Fitting a nanobody to a greasy patch ringed with charge

The Xre/MbcA/ParS-like toxin-binding domain of an antitoxin from Luteibacter yeojuensis poses a problem of mixed chemistry. Its helices offer leucine, isoleucine and tryptophan side chains, but among them lie arginines, acids and exposed loop backbone. A binder has to cover the oily parts without stranding polar groups that would otherwise pair with water.

The target sequence is: MDMLAVLDQASRIDPDRGRVYRWYADDPIAGLGDRTAADLVRAGETSRLLALLREIEAAERSARHVRGK

The starting nanobody is: QVQLQESGGGLVQAGDSLRLSCTTSGSLISYYVVGWFRQAPGEEREFGASISSGGSTDYADSVKGRFTISRDNAKNTVYLQMNSLKAEDTAVYYCAAGAFPSRLRSGVYAYWGQGTQVTVSS

Predicted starting complex, target first:
Amino acid sequence: MDMLAVLDQASRIDPDRGRVYRWYADDPIAGLGDRTAADLVRAGETSRLLALLREIEAAERSARHVRGK
Amino acid sequence: QVQLQESGGGLVQAGDSLRLSCTTSGSLISYYVVGWFRQAPGEEREFGASISSGGSTDYADSVKGRFTISRDNAKNTVYLQMNSLKAEDTAVYYCAAGAFPSRLRSGVYAYWGQGTQVTVSS
Repeated sequence: MDMLAVLDQASRIDPDRGRVYRWYADDPIAGLGDRTAADLVRAGETSRLLALLREIEAAERSARHVRGK
Repeated sequence: QVQLQESGGGLVQAGDSLRLSCTTSGSLISYYVVGWFRQAPGEEREFGASISSGGSTDYADSVKGRFTISRDNAKNTVYLQMNSLKAEDTAVYYCAAGAFPSRLRSGVYAYWGQGTQVTVSS
């Protein structure tokens, strides 16, 4: 459930399901102590990760609006 | 917001090396994938290399083994070390950043620099 919530939120930023899953499992996040998304979920930090993803989505939505297609 | 500025471009001879820099800013940069694209005259912009916030790298086949992307988080800078340059490497090189779930090769990139010219003469 927590994994699916994170994957769903991340997919709003990048709709490619394979990249999103690989990011979740394999990509350390420097701003969060070099932990993967999976590490954060296992540590009980799912809500914190979801909040960050929403902040990123909002920032990118604003930037996409001005950069064109 | 993330701001990007490229530097280090110039005119070099085939076989030379050149290092490009992309200075990054903004509150979210430590969560972003940063990379380099290039566009030769009359061609579409193409992927060169990318580095995730955690240091994972990806390279286009045309530059693999010759180019090295690296990241210095203390200086908020991403570097592209270009070795064994060829005339076909002549292009405007753009630094780009996207959300950390995205890989620069295939993802949607929210932020772009203005570009720096690299010219490799025979």

Numbering runs sequentially along each chain, with no antibody scheme. All structures and outcomes here are model predictions, untested by experiment. Each design is compared with the best so far, the incumbent. Substitutions are always in the nanobody, and the residues they contact belong to the target.

Are valine in place of Pro101 and lysine in place of Ala110 tolerated without loss of predicted affinity? In CDR3, the proline grazes the target's Arg19 and Trp23, and the alanine rests on Glu60. Yes, predicted affinity is about unchanged, and the incumbent stays. The pose shifts, with valine brushing Asp14 and Arg19 and lysine brushing Ile13, Glu60 and Arg64, apparently too lightly to add anything.

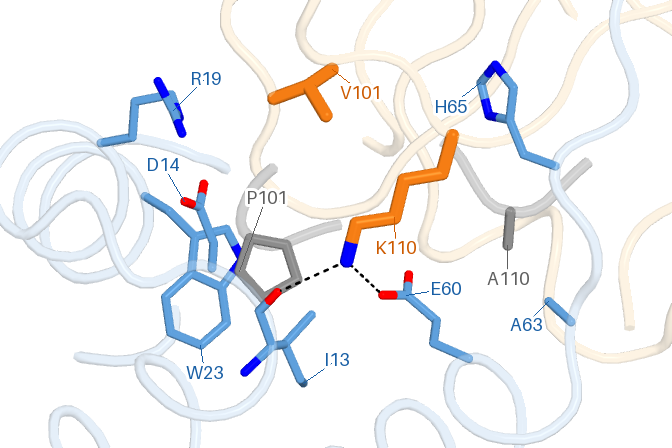
Lys110 and Val101 near the target's Asp14, Arg19 and Glu60, with old side chains gray, new ones orange and target residues blue. These views use one predicted model apiece and draw its polar contacts as dashes; the description keeps to bonds found in a majority of the models.

Suppose glutamate goes in place of Tyr31 and histidine in place of Tyr32: is that an upgrade? In CDR1, Tyr31 lies against Ile29, Gly31, Leu32 and Leu52, and Tyr32 against Ile56 and Glu60. No, it is a predicted downgrade, with no reliable pose. A charge probably suits that oily patch poorly, though histidine may share the blame.

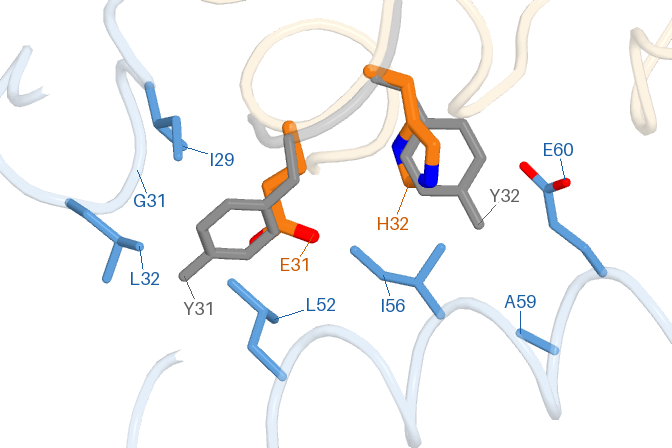
Glu31 and His32 overlaid on the earlier pose, near the target's Leu32, Leu52 and Ile56.

Is glutamate in place of Ser102, with serine in place of Arg103, a gain, a loss or neutral? Neither original CDR3 residue holds a steady contact. It is a large predicted gain, and this design becomes the incumbent. Glu102 lies against Arg19 and Arg22, forming a salt bridge with the latter, while Ser103 touches and hydrogen-bonds to Asp14. The nanobody's Phe100 also picks up Val20, Pro101 picks up Asp27, and Val108 reaches Asp14. Trading a positive charge for a negative one likely suits these arginines, although the substitutions cannot be credited separately.

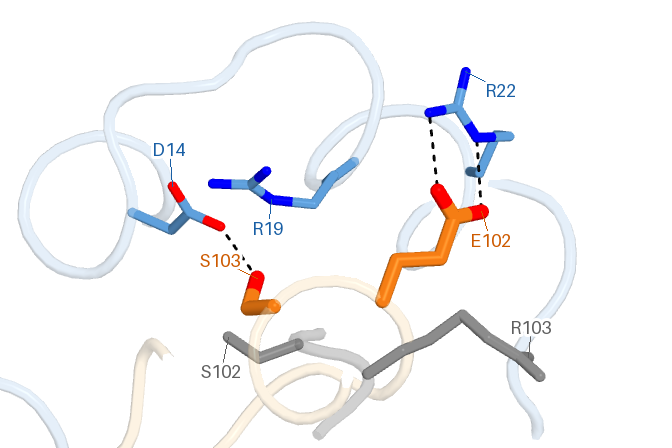
Glu102 and Ser103 by the target's Asp14, Arg19 and Arg22, with the old binder overlaid on the new pose.

How does glutamine in place of Gly54, with asparagine in place of Ser103, look for predicted binding? The CDR2 glycine skims Pro28, Ala30 and Asp34, and the serine bonds to Asp14. Very poor: predicted binding deteriorates sharply, and no dependable pose emerges. Both amides can hydrogen-bond, but either may need more room than it has.

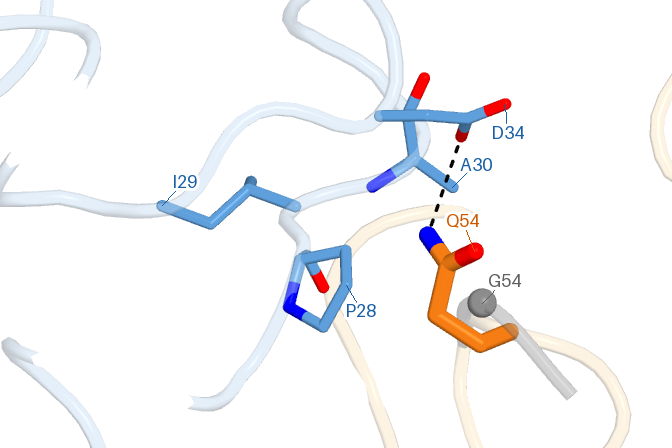
Gln54 with the target's Pro28, Ala30 and Asp34.

Which way does modelled binding move with phenylalanine in place of Leu28 and glutamine in place of Ser103? The CDR1 leucine sits on Glu55 and Ile56, while the serine pairs with Asp14. Steeply downward, by prediction, leaving the pose uncertain. Glutamine may be too long to reproduce the serine's bond, and the ring could add a cost of its own.

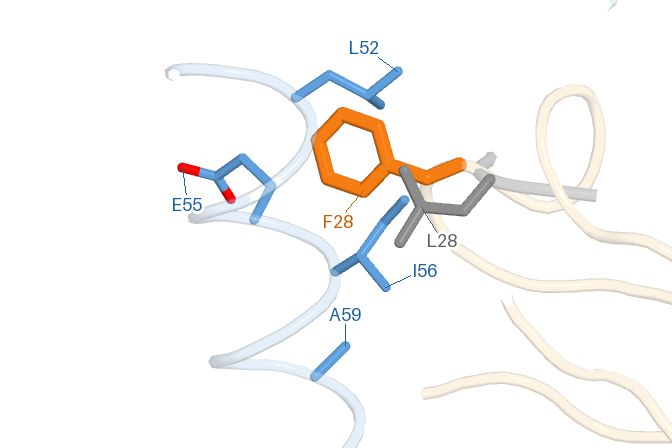
Phe28 with the target's Leu52, Glu55 and Ile56.

Is the nanobody predicted to bind more tightly with phenylalanine in place of Tyr32 and leucine in place of Pro101? The tyrosine now touches Ile56 and hydrogen-bonds to Glu60, and the proline rests on Asp27. No, it is expected to bind far less tightly, and its placement is unresolved. Phenylalanine lacks tyrosine's hydroxyl, and leucine may crowd or loosen CDR3.

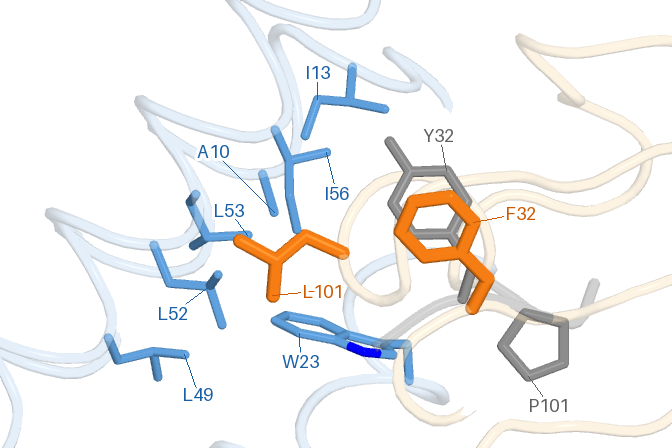
Leu101 and Phe32 overlaid on the earlier pose, near the target's Trp23, Leu53 and Ile56.

Can the interface tolerate leucines in place of Ser53 and Ala110? The CDR2 serine hydrogen-bonds to the backbone of Ala30, and the alanine touches Glu60. No, much predicted affinity is lost, along with any trustworthy pose. Leucine's side chain cannot supply the serine's bond, and extra grease may be unwelcome beside Glu60.

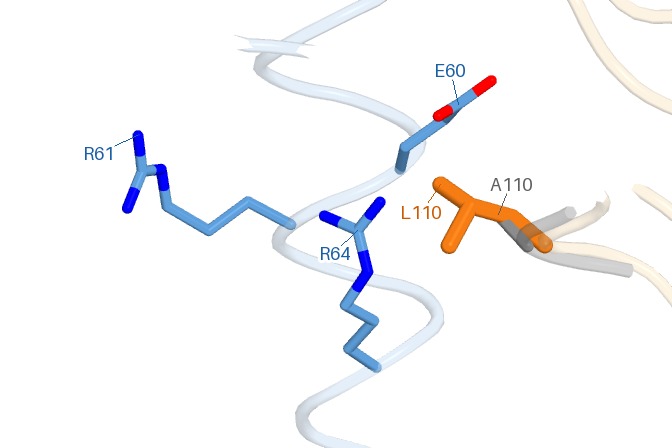
Leu110 overlaid on the earlier pose, near the target's Glu60, Arg61 and Arg64.

Would tyrosine in place of Ser27 and aspartate in place of Ser53 be an upgrade? Ser27 in CDR1 only brushes Glu55, whereas Ser53 holds the Ala30 backbone. No, this is a severe predicted downgrade with no settled pose. Aspartate normally cannot donate a side-chain hydrogen bond, and it may bring charge too near the target's Asp27. The tyrosine's share is unknown.

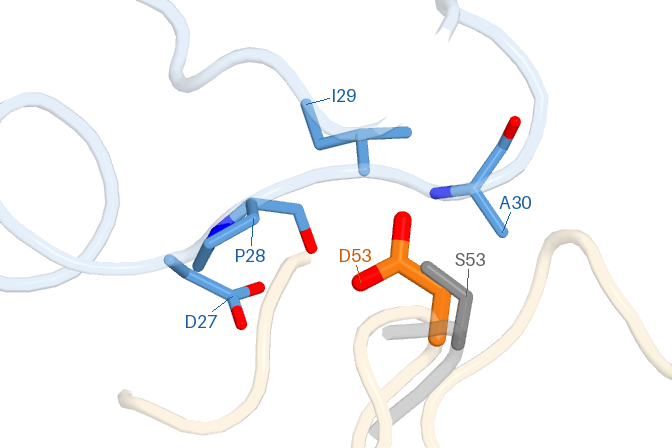
Asp53 overlaid on the earlier pose, beside the target's Asp27 through Ala30.

What about aspartate in place of Ser53 with leucine in place of Pro101: gain, loss or neutral? These positions meet the Ala30 backbone and Asp27, respectively. The prediction is a heavy loss, without a credible pose. Each substitution has now fared badly with different partners, which casts suspicion on both but isolates neither.

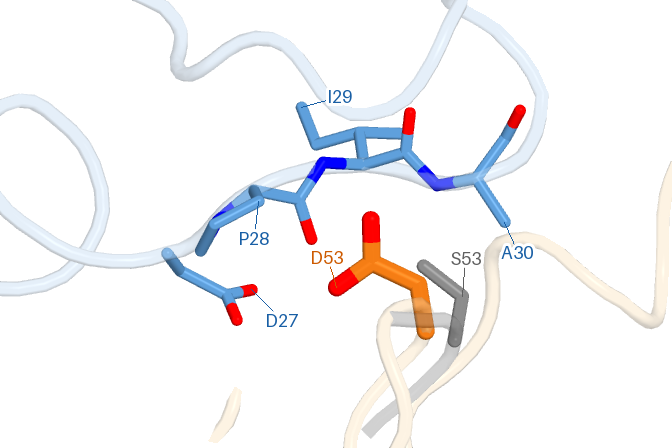
Asp53 overlaid on the earlier pose, near the target's Pro28, Ile29 and Ala30.

How do leucine in place of Tyr31 and methionine in place of Pro101 look? The tyrosine spans Ile29, Gly31, Leu32 and Leu52, and the proline contacts Asp27. Poor, with modelled binding far weaker. Leucine keeps only Leu52, methionine hardly reaches Asp27, and the pose shifts. The nanobody's Ser30 loses its backbone bond to Gly31, Tyr32 its bond to Glu60, and Phe100 its contact with Val20. Being hydrophobic seems insufficient at position 31, where the ring's breadth probably matters.

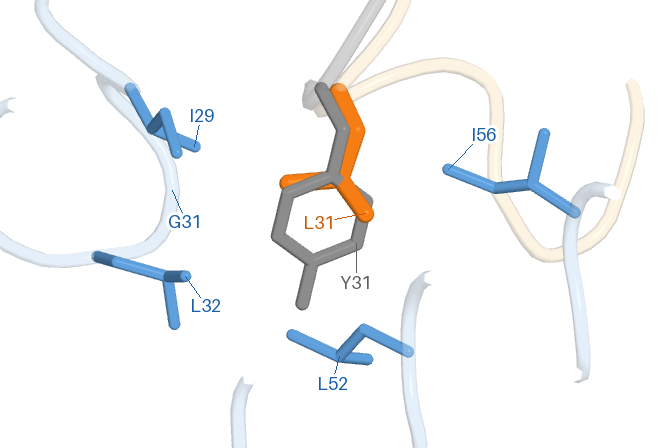
Leu31 with the target's Ile29, Leu32 and Leu52.

In which direction do asparagine in place of Ser52 and tyrosine in place of Ser103 take computed binding? Ser52 in CDR2 grazes Asp27, and Ser103 bonds to Asp14. Far downward in the model, which finds no firm pose. Tyrosine keeps a hydroxyl but carries it much farther from the backbone, perhaps overshooting Asp14.

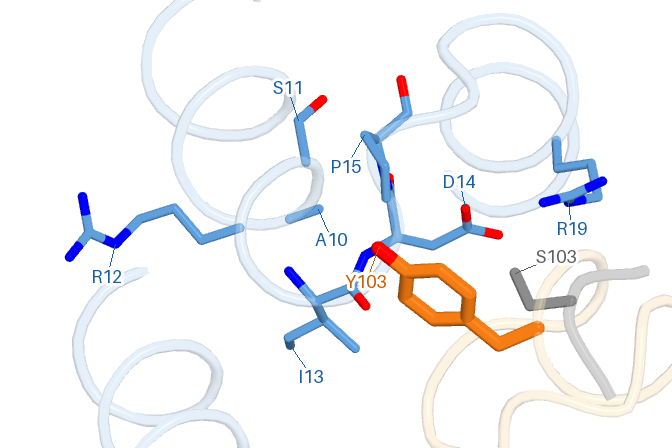
Tyr103 overlaid on the earlier pose, near the target's Ile13, Asp14 and Arg19.

Is modelled binding tighter with glutamate in place of Ser52 and asparagine in place of Ser103? Again the serines start beside Asp27 and Asp14, respectively. No, it is predicted to be much looser, with the pose in doubt. Glutamate could repel Asp27, and asparagine may again fit badly at 103.

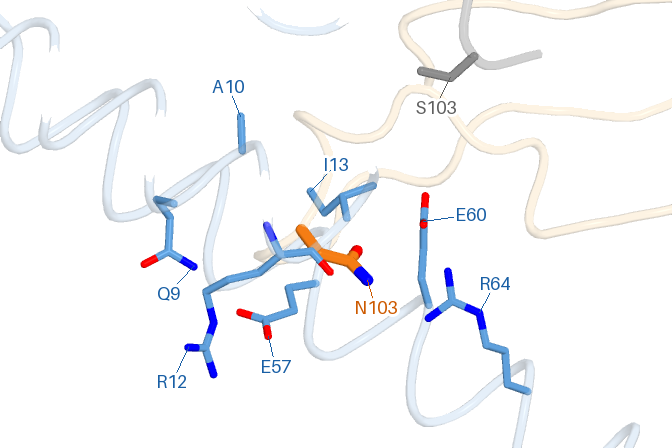
Asn103 overlaid on the earlier pose, with the target's Ala10, Ile13 and Glu60.

Are valines tolerated in place of Ser53 and Gly54? The serine bonds to the Ala30 backbone, and the glycine lightly meets Pro28, Ala30 and Asp34. No, predicted affinity falls. The valines touch Ala30 and Asp34, while the nanobody's Ala99 gains Ile56 and Tyr109 gains Asp14 and Pro15. But the serine's bond is gone, Ser30 releases Gly31, and Tyr31 leaves Ile29 and Leu32. The branched side chains may pry neighboring CDR1 off the target loop.

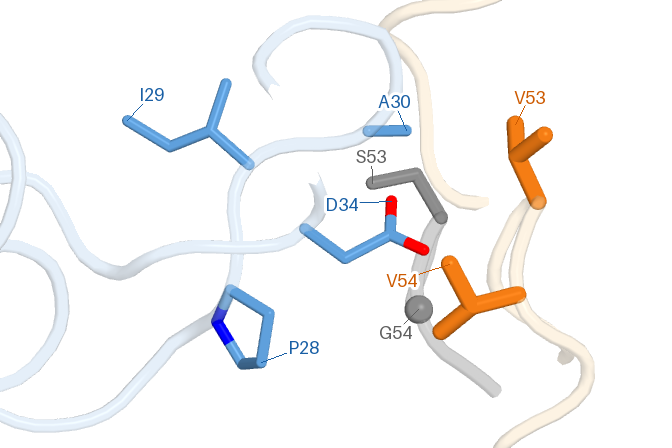
Val53 and Val54 with the target's Pro28, Ala30 and Asp34.

Suppose serine goes in place of Gly54 and leucine in place of Ala99: would predicted binding benefit? The glycine skims Pro28, Ala30 and Asp34, and the CDR3 alanine just reaches Ile13, Trp23, Ile56 and Glu60. Yes, it is a predicted upgrade, and the new incumbent carries both alongside Glu102 and Ser103. Ser54 nestles against Pro28 and bonds to its backbone, Leu99 rests on Ile56, and Tyr109 gains Asp14 and Pro15. In exchange, Phe100 leaves Leu53, Ser106 drops a bond to Arg19, and Ser103 sits less snugly on Asp14, though it now bonds to both Asp14 and Arg19. Either substitution could help by firming up a glancing contact.

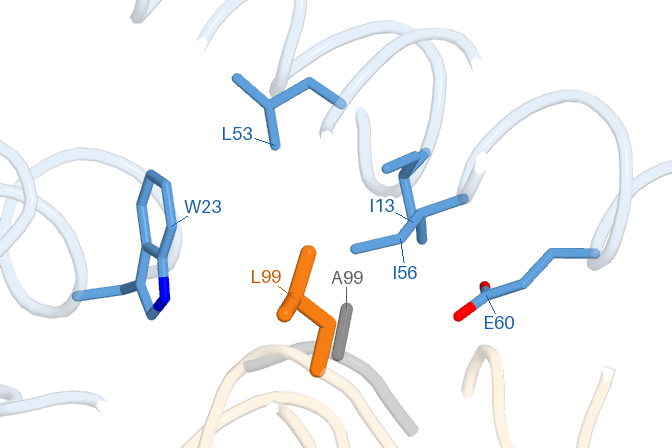
Leu99 with the target's Ile13, Trp23 and Ile56.

Is glycine in place of Ser52, with histidine in place of Phe100, a gain, a loss or neutral? The serine brushes Asp27, while the phenylalanine sits among Ala10, Ile13, Asp14, Val20 and Trp23. It is a large predicted loss, with no convincing pose. A polar ring probably serves this mostly oily pocket badly, and glycine may slacken CDR2.

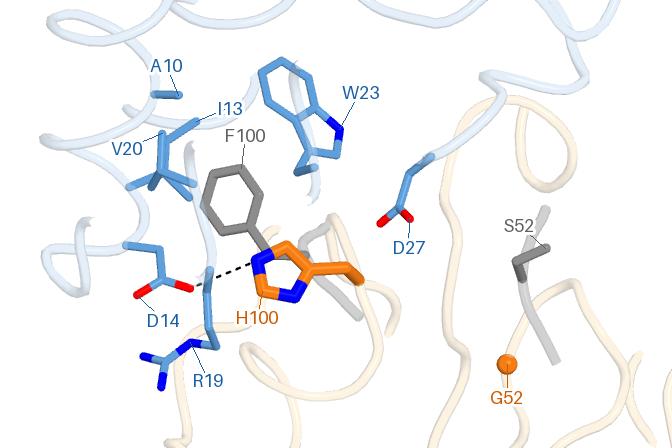
His100 and Gly52 with the target's Ile13, Val20, Trp23 and Asp27.

What is the outlook for threonine in place of Ser53 and phenylalanine in place of Ser103? Ser53 touches and bonds to Ala30, and Ser103 bonds to Asp14 and Arg19. Poor: computed binding worsens greatly, and the pose is unclear. Threonine retains a hydroxyl, so the likelier culprit is phenylalanine, whose ring cannot replace the serine's bonds.

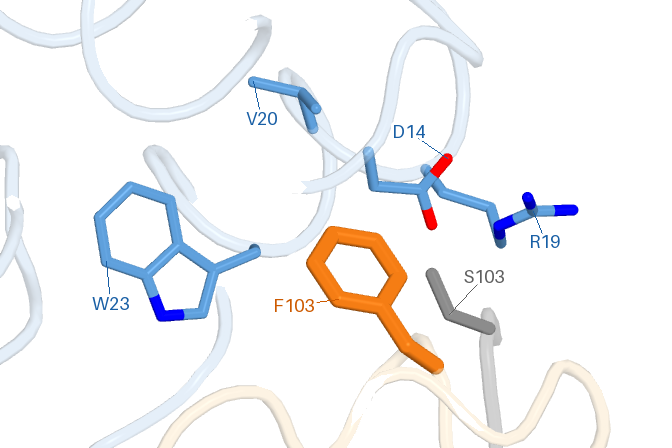
Phe103 with the target's Asp14, Arg19 and Trp23.

Where does computed binding head with glutamate in place of Leu99 and proline in place of Ala110? The leucine leans on Ile56, and the alanine's backbone now bonds to Arg67. Sharply downward, the model predicts, with no reliable placement. Glutamate would put charge against a hydrocarbon surface, and proline may bend the backbone away from Arg67.

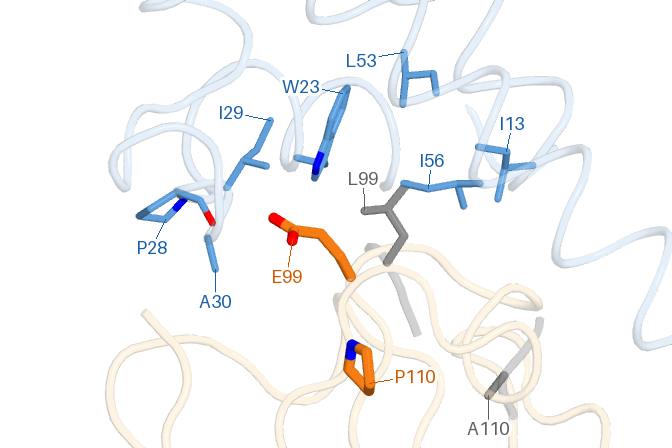
Glu99 and Pro110 with the target's Trp23, Leu53 and Ile56.

Are serine in place of Glu102 and leucine in place of Ser103 expected to give a tighter grip? The glutamate lies along Arg19 and forms a salt bridge with Arg22, and Ser103 bonds to Asp14 and Arg19. No, the predicted grip is far weaker and the pose undetermined. Losing both the charge and the well-placed hydroxyl plausibly unmoors this part of CDR3.

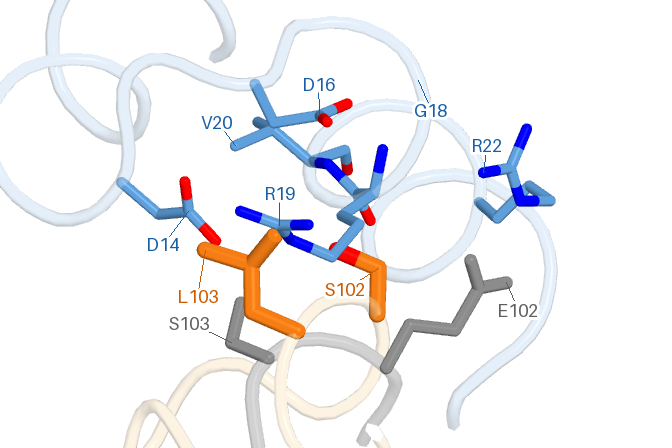
Ser102 and Leu103 overlaid on the earlier pose, near the target's Asp14, Arg19 and Arg22.

Are phenylalanines tolerated in place of Leu28 and Ser54? The leucine covers Glu55 and Ile56, and the serine touches and bonds to Pro28. No, predicted affinity drops. Phe28 adds Leu52 and Ala59, and Phe54 still touches Pro28, but without the hydrogen bond. Ser30 and Tyr31 let go of Gly31, and Ser53 loses its bond to Ala30. The extra bulk seems to cost more along the target loop than it earns.

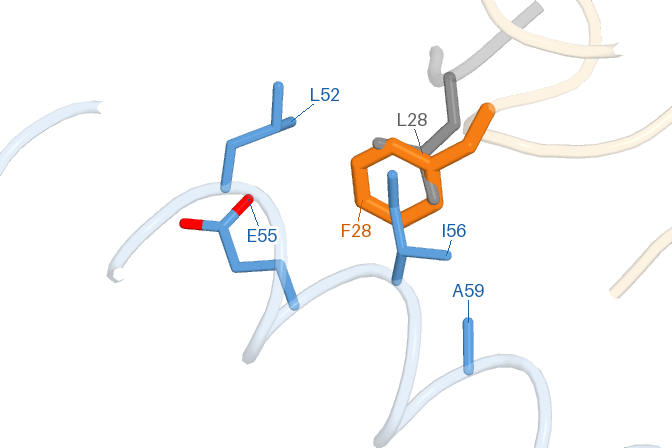
Phe28 with the target's Leu52, Glu55, Ile56 and Ala59.

The best design overall therefore carries Ser54, Leu99, Glu102 and Ser103. It is predicted to bind far better than the starting nanobody, and its modelled interface is a confident one.

Its sequence is: QVQLQESGGGLVQAGDSLRLSCTTSGSLISYYVVGWFRQAPGEEREFGASISSSGSTDYADSVKGRFTISRDNAKNTVYLQMNSLKAEDTAVYYCAAGLFPESLRSGVYAYWGQGTQVTVSS

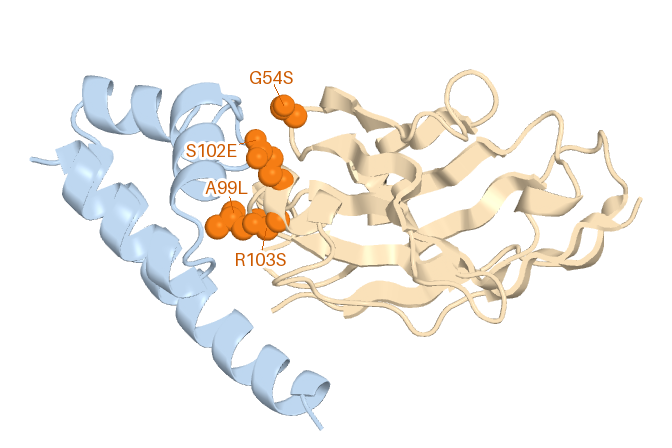
The whole final complex, target pale blue and binder pale orange, with side chains that differ from the start as orange spheres.

Because substitutions came in pairs, the preferences at single positions remain inferences. On the oily surfaces, the predictions favor aromatic rings at nanobody positions 31, against the target's Ile29, Leu32 and Leu52, and 100, against Ile13, Val20 and Trp23, with leucines at 28 and 99 covering Ile56. Around the rim, they favor an acid at 102 for Arg22, a small hydroxyl at 103 for Asp14 and Arg19, and tyrosine at 32 for Glu60. Serines at 53 and 54, together with the backbone of Ser30, hold the target's backbone from Pro28 to Gly31, while Pro101 and Ala110 are best left alone.

The predictions disfavor charged or polar replacements on the oily patches, anything larger than serine at 53, 54 or 103, and bulk that adds contact at the expense of hydrogen bonds to the target's loop.